Interviewer: The target is a DUF1499 domain-containing protein from Bacillaceae.

Target sequence: MSKSYHGVKDGQLAECPNSPNCVSTQTEKSDKQMQPLPFTGDLAETRRRLKQILNDMDRTSIEMETDTYIHAIVTTKLLRFKDDIEFYLDEQEGLVHFRSASRVGYSDLGVNRKRMENISELYQRRNEEEKA

Starting binder: DEKEKERIKKIQEIASLYIKAHSLADEEDDYEEALRIAKKAFQMIEDFMRENKDMNEEIRKAANTAYIMIENFIKAVEKELEEKRAQ

Structure prediction before any mutation:
Amino acid sequence: MSKSYHGVKDGQLAECPNSPNCVSTQTEKSDKQMQPLPFTGDLAETRRRLKQILNDMDRTSIEMETDTYIHAIVTTKLLRFKDDIEFYLDEQEGLVHFRSASRVGYSDLGVNRKRMENISELYQRRNEEEKA
Amino acid sequence: DEKEKERIKKIQEIASLYIKAHSLADEEDDYEEALRIAKKAFQMIEDFMRENKDMNEEIRKAANTAYIMIENFIKAVEKELEEKRAQ
């Protein structure tokens, strides 16, 4: 356990480290926990919507994607820190799990949580529009 | 205790200013306003550390981290402003 991993192992994104620069829907650390998002339609539609949001974000690059997983890197403008955003689309539960963590530094002072709150809000707003 | 709760609340207030400064620079390219707010946050963390030398280790670690993050952000904003002026 010398370092974290990217990706999904046995239906799980990697656990958050102890440092306050990570949030996740699958962490056991309650202070880092966030709620997963529901699918919008099927797996492909959900993945497409997440990709649209990521592609509209500044300094964000999708590094890897599969049918059930997306890994993106966000580079902050001034300090050039790289933050990893990962989505795991759990088709059995119809839930989007995610993890957002900084690669370096001890604390992000809440930036990763705020970013995922913004993404969640955009995702849910678009979901409501498609239901109408 | 009440003292520890007050210290946590103050650190959260400082972090909120940092998030605002970060957003101004990152999303709006408003480096001058970002710098102003970040310097306010930095003054607050300096005062906090000076006034709370007996804080416990958990709070001290959070305060030290905020200090370093805000300081580095200010330096980065100042560098960007200097580079603009040099062009």

Designer: All structures and outcomes here come from computational predictions of the interface, not from measurements.

Interviewer: Does E27Y in the binder improve complementarity with the target?

Designer: Yes, predicted binding improves, making this the current lead. Glu27, in the binder's first helix, has no lasting partner, whereas Tyr27 rests against target Asp58. An uncharged ring plausibly suits that acidic neighbour better than another negative charge.

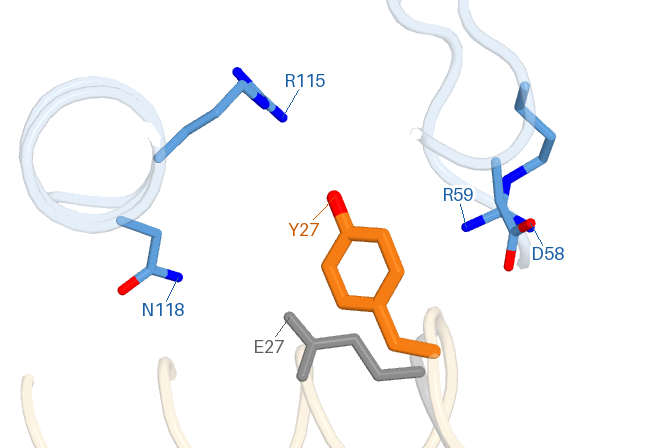
E27Y is shown with the old side chain in gray, the new in orange, and target Asp58, Arg59, Arg115 and Asn118 in blue. Only one of the repeated predictions is pictured each time, with dashes for its possible hydrogen bonds; the text follows the consensus of the predictions, so the two can differ.

Interviewer: True or false: the A66M variant binds less tightly than the current lead.

Designer: True, far less tightly in the prediction, so Ala66 stays. This third-helix alanine only grazes target Leu109, and with methionine the binder cannot be placed reliably. There may be too little room for a long side chain.

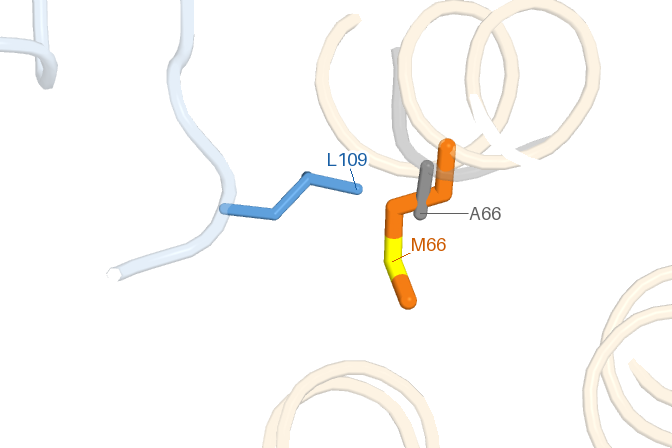
A66M is shown beside target Leu109.

Interviewer: Tighter or looser binding after Y27N/E80Q?

Designer: Looser, as modelled, and neither replacement is kept. In the current lead, Tyr27 meets target Asp58, and Glu80, in helix three, lies against target Leu78. Asparagine offers less surface than tyrosine and glutamine removes a charge, but the variant's position is uncertain, and either could be responsible.

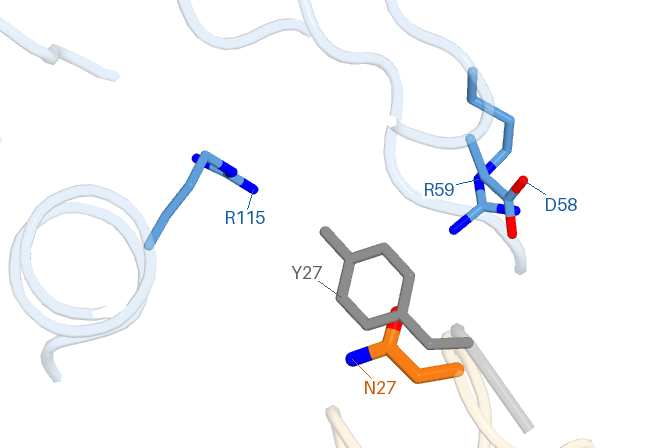
Y27N appears with target Asp58, Arg59 and Arg115.

Interviewer: What's the verdict on Y27M/K61R/T65L?

Designer: Unfavourable, with much weaker predicted binding, so the current lead stands. Besides losing the Tyr27 ring, the binder changes Lys61 and Thr65 in helix three, which touch target Tyr106 and Ser107 respectively. Larger side chains might crowd that target loop, though no dependable structure emerges to support this.

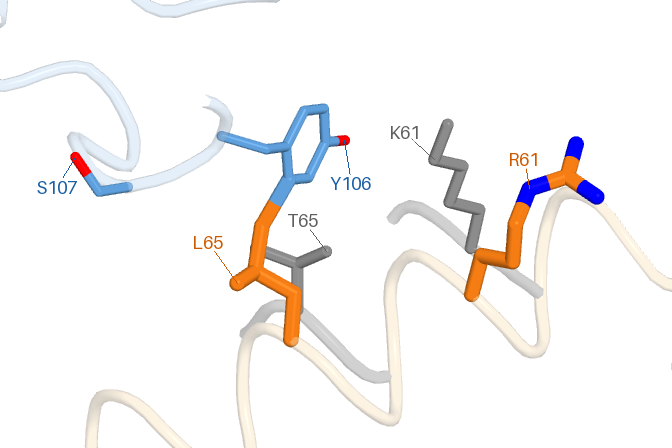
K61R/T65L is drawn with target Tyr106 and Ser107.

Interviewer: Does binding survive D26N/N72E intact?

Designer: No, it is predicted to weaken sharply, and the variant is dropped. Binder Asp26, in helix one, forms a salt bridge and a backbone hydrogen bond with target Arg59, and also hydrogen-bonds to the backbone of target Lys77. Binder Asn72, in helix three, merely brushes target Leu79. Neutral asparagine at 26 cannot keep the salt bridge, a likely cost, but the replacements come together and their new contacts are unresolved.

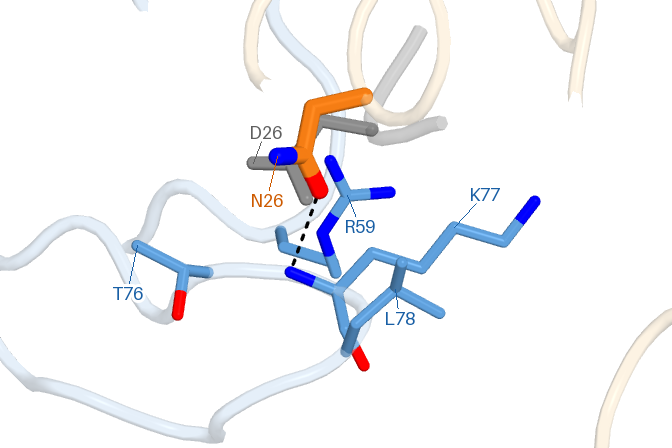
D26N is shown among target Arg59, Thr76, Lys77 and Leu78.

Interviewer: Does I19F/M69K improve the fit with the target?

Designer: No, computed binding is far worse, so both are discarded. Binder Ile19, in helix one, sits against target Gly110 and Lys114, while binder Met69, in helix three, meets target Phe81 and Leu109. The variant has no trustworthy placement. Phenylalanine may be too bulky, or lysine's charge may be costly beside those hydrophobic residues.

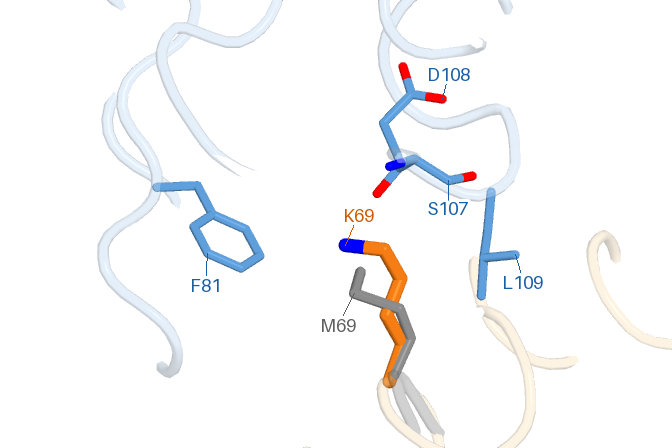
M69K is laid onto the earlier design's pose, with target Phe81, Ser107, Asp108 and Leu109.

Interviewer: True or false: T65S/N72K loosens binding relative to the current lead.

Designer: False; it is predicted to bind more tightly and becomes the current lead. Where binder Thr65 simply touches target Ser107, Ser65 hydrogen-bonds to its backbone. Binder Lys72, like the asparagine, hardly reaches target Leu79, and binder Ile19 gains contact with target Leu109. The smaller serine may let the helix settle against the loop, although lysine could also contribute.

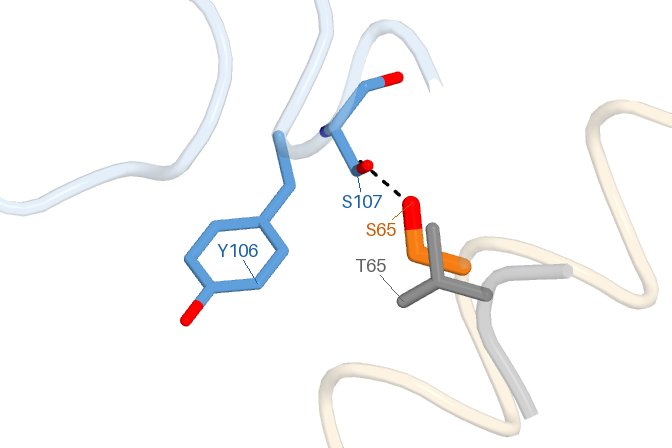
T65S appears beside target Tyr106 and Ser107.

Interviewer: Tighter or looser after I70Q/K72E?

Designer: Much looser in the model, so the current lead is unchanged. Binder Ile70, in helix three, rests on target Leu109, while binder Lys72 only skims target Leu79. Polar glutamine may spoil the hydrophobic packing, but glutamate at 72 now features in two severe losses and could also be at fault. The variant's structure is too uncertain to tell.

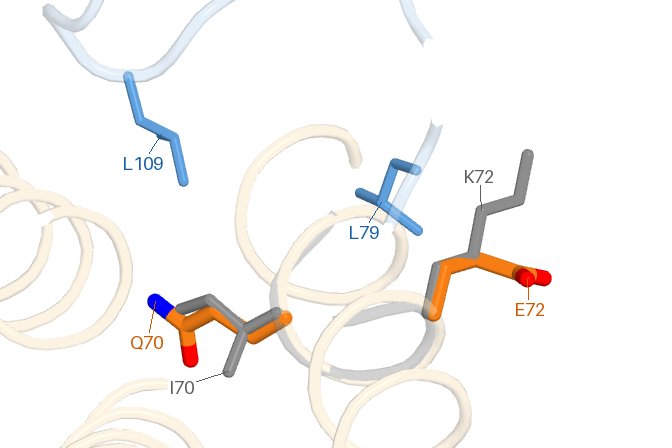
I70Q/K72E is laid onto the earlier design's pose, with target Leu79 and Leu109.

Interviewer: What's the verdict on I19V?

Designer: Favourable: predicted binding improves, and Val19 is carried forward. It keeps isoleucine's contacts with target Gly110 and Lys114 but trades Leu109 for Val111. The shorter branched side chain seems to fit this stretch better, even though binder Ser65 loses its hydrogen bond.

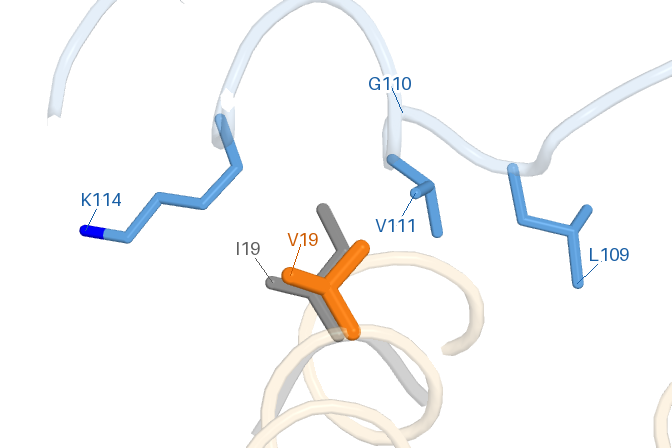
I19V is drawn with target Leu109, Gly110, Val111 and Lys114.

Interviewer: Does binding survive A62Y/M69I/L81V intact?

Designer: Yes, and modelled binding improves, so all three third-helix replacements join the current lead. Binder Ala62 has no consistent partner, but Tyr62 reaches target Pro20, Ser107 and Leu109. Binder Ile69 retains target Leu109 while giving up Phe81, and binder position 81 stays off the interface. Elsewhere, binder Phe73 gains target Leu78, and binder Asp26 loses target Thr76. The tyrosine's broad surface is an appealing explanation, but its effect is not isolated.

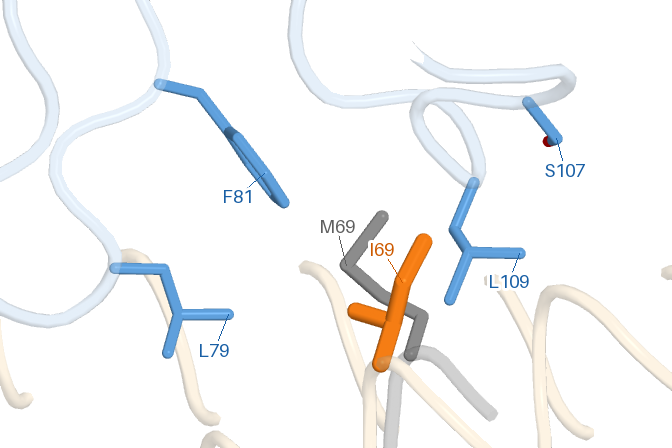
M69I is shown with target Leu79, Phe81, Ser107 and Leu109.

Interviewer: Does A15Y improve complementarity?

Designer: No, predicted binding is about the same, and the current lead keeps Ala15. That first-helix alanine touches target Leu109; tyrosine does too, adding packing and a hydrogen bond with target Ser107. However, binder Tyr62 loses both those partners, and binder Ala66 loses target Leu109. The tyrosines appear to compete for one patch, cancelling the gain.

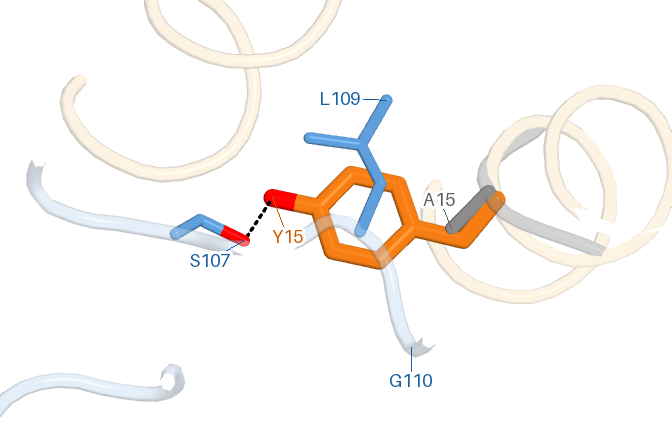
A15Y appears with target Ser107, Leu109 and Gly110.

Interviewer: True or false: K61F/V77A binds less tightly than the current lead.

Designer: True, computed binding worsens, and the variant is set aside. Phe61 meets target Pro20 in place of lysine's partner, Tyr106, while binder Tyr62 loses Pro20. In helix three, Ala77 only skims target Leu78, which valine presses against. Binder Ala25 and Tyr31 pick up that leucine, and binder Tyr18 gains target Val111. Competition between the rings at 61 and 62 may outweigh these additions, though neither replacement is tested alone.

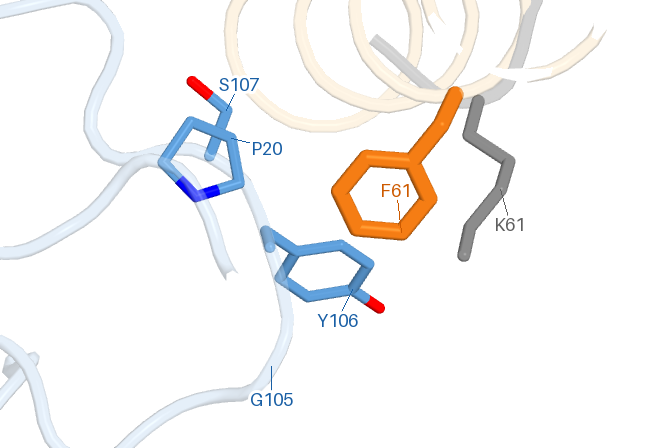
K61F is drawn with target Pro20, Gly105, Tyr106 and Ser107.

Interviewer: Tighter or looser after Y31A/S65G?

Designer: Looser, by a large predicted margin, so neither is kept. Binder Tyr31, in helix two, hydrogen-bonds to target Lys77, and binder Ser65 lightly touches target Tyr106 and Ser107. Neither replacement holds a contact, and new bonds from binder Ala25 and Glu80 to target Lys77 do not compensate. Removing the ring may leave a gap, and glycine may destabilise helix three.

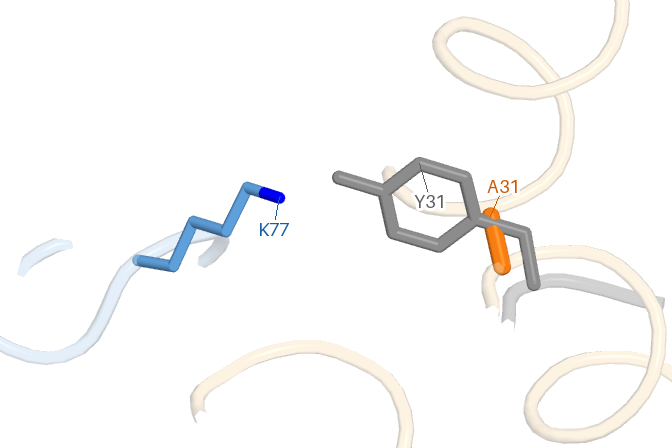
Y31A is shown beside target Lys77.

Interviewer: What's the verdict on Y31F/V77A?

Designer: Favourable, with tighter predicted binding, giving a new current lead. Phe31 gives up the hydrogen bond but lies against target Lys77 and Leu78, suggesting that the ring matters more than its hydroxyl. Binder Ala77 again withdraws from target Leu78 as binder Ala25 gains it. Since V77A also appears in a losing variant, its own contribution is unclear.

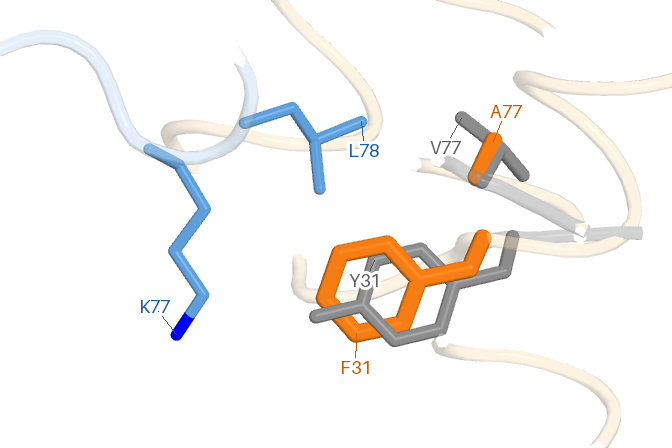
Y31F/V77A appears with target Lys77 and Leu78.

Interviewer: Does binding survive A15M/F31L/E80R intact?

Designer: No, it is expected to weaken; the current lead stays. Met15 keeps alanine's contact with target Leu109, but binder Tyr62 again loses target Ser107 and Leu109. Leu31 holds target Leu78 and loses Lys77. Arg80 retains target Leu78 and hydrogen-bonds to the backbone of target Lys77, yet brings two positive charges close together. Binder Ala25 also gains a backbone hydrogen bond to that lysine. Crowding, the missing ring and repulsion could each contribute.

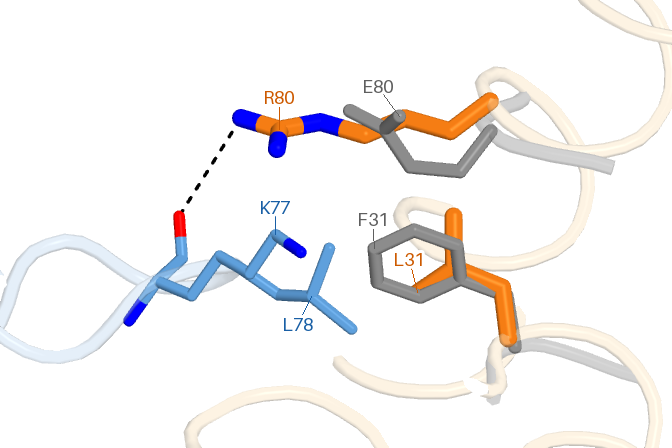
F31L/E80R is drawn with target Lys77 and Leu78.

Interviewer: Does A15Q/V19T improve the fit at the interface?

Designer: No, modelled binding weakens, and both are dropped. Gln15 touches target Gly110 as well as Leu109, and binder Ile70 gains that leucine. But Thr19 keeps only target Gly110, losing Val111 and Lys114. Threonine resembles valine in shape, so its polar hydroxyl may be the drawback, though glutamine could share the blame.

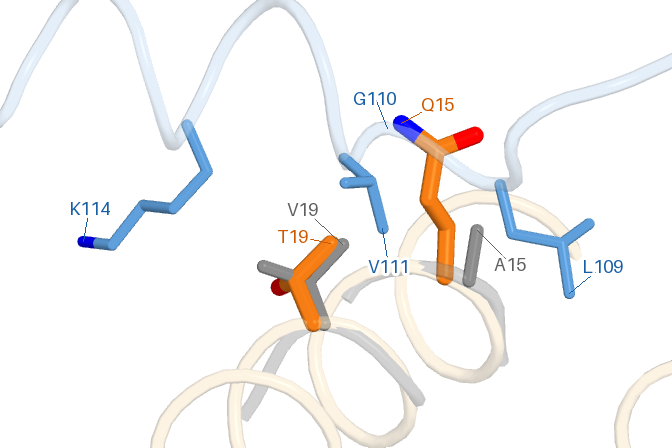
A15Q/V19T is shown with target Leu109, Gly110, Val111 and Lys114.

Interviewer: Which design comes out best overall?

Designer: The one carrying I19V/E27Y/Y31F/A62Y/T65S/M69I/N72K/V77A/L81V. It is predicted to bind far better than the starting binder, with a confidently modelled interface.

Final binder: DEKEKERIKKIQEIASLYVKAHSLADYEDDFEEALRIAKKAFQMIEDFMRENKDMNEEIRKYANSAYIIIEKFIKAAEKEVEEKRAQ

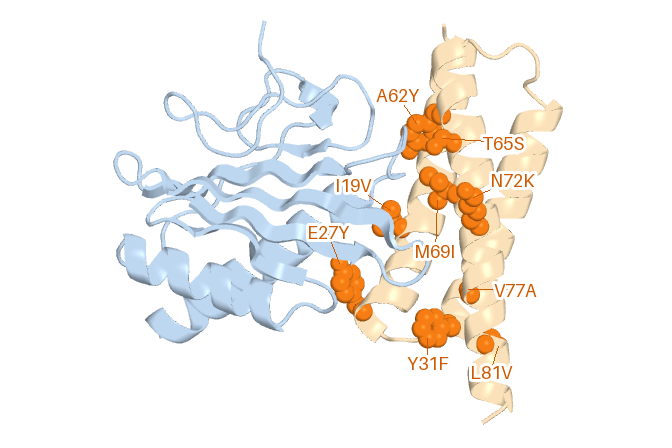
The whole final complex is shown with the target in pale blue, the binder in pale orange, and side chains that differ from the start as orange spheres.

Interviewer: So what does this target want from a binder?

Designer: The predictions favour close packing around two target loop leucines. Leu109 is met by binder Ala15, Tyr18, Tyr62, Ala66 and Ile69, and Leu78 by binder Ala25, Phe31, Phe73, Ala76 and Glu80, so both patches mix rings with small side chains. Acidic binder residues supply the salt bridges, Asp26 to target Arg59 and Asp29 to target Lys77. Single replacements favour a compact valine at binder position 19 and tyrosine over glutamate at 27, although that tyrosine has no lasting contact in the final model.

The clearest thing to avoid is bulk at binder position 66, while enlarging 15 brings no predicted gain. With less certainty, because the replacements come in groups, the predictions also disfavour neutralising Asp26, removing the ring at 31, polar residues at 19, 69 or 70, phenylalanine at 19 or 61, leucine or glycine at 65, glutamate at 72, and a positive charge at 80 beside target Lys77.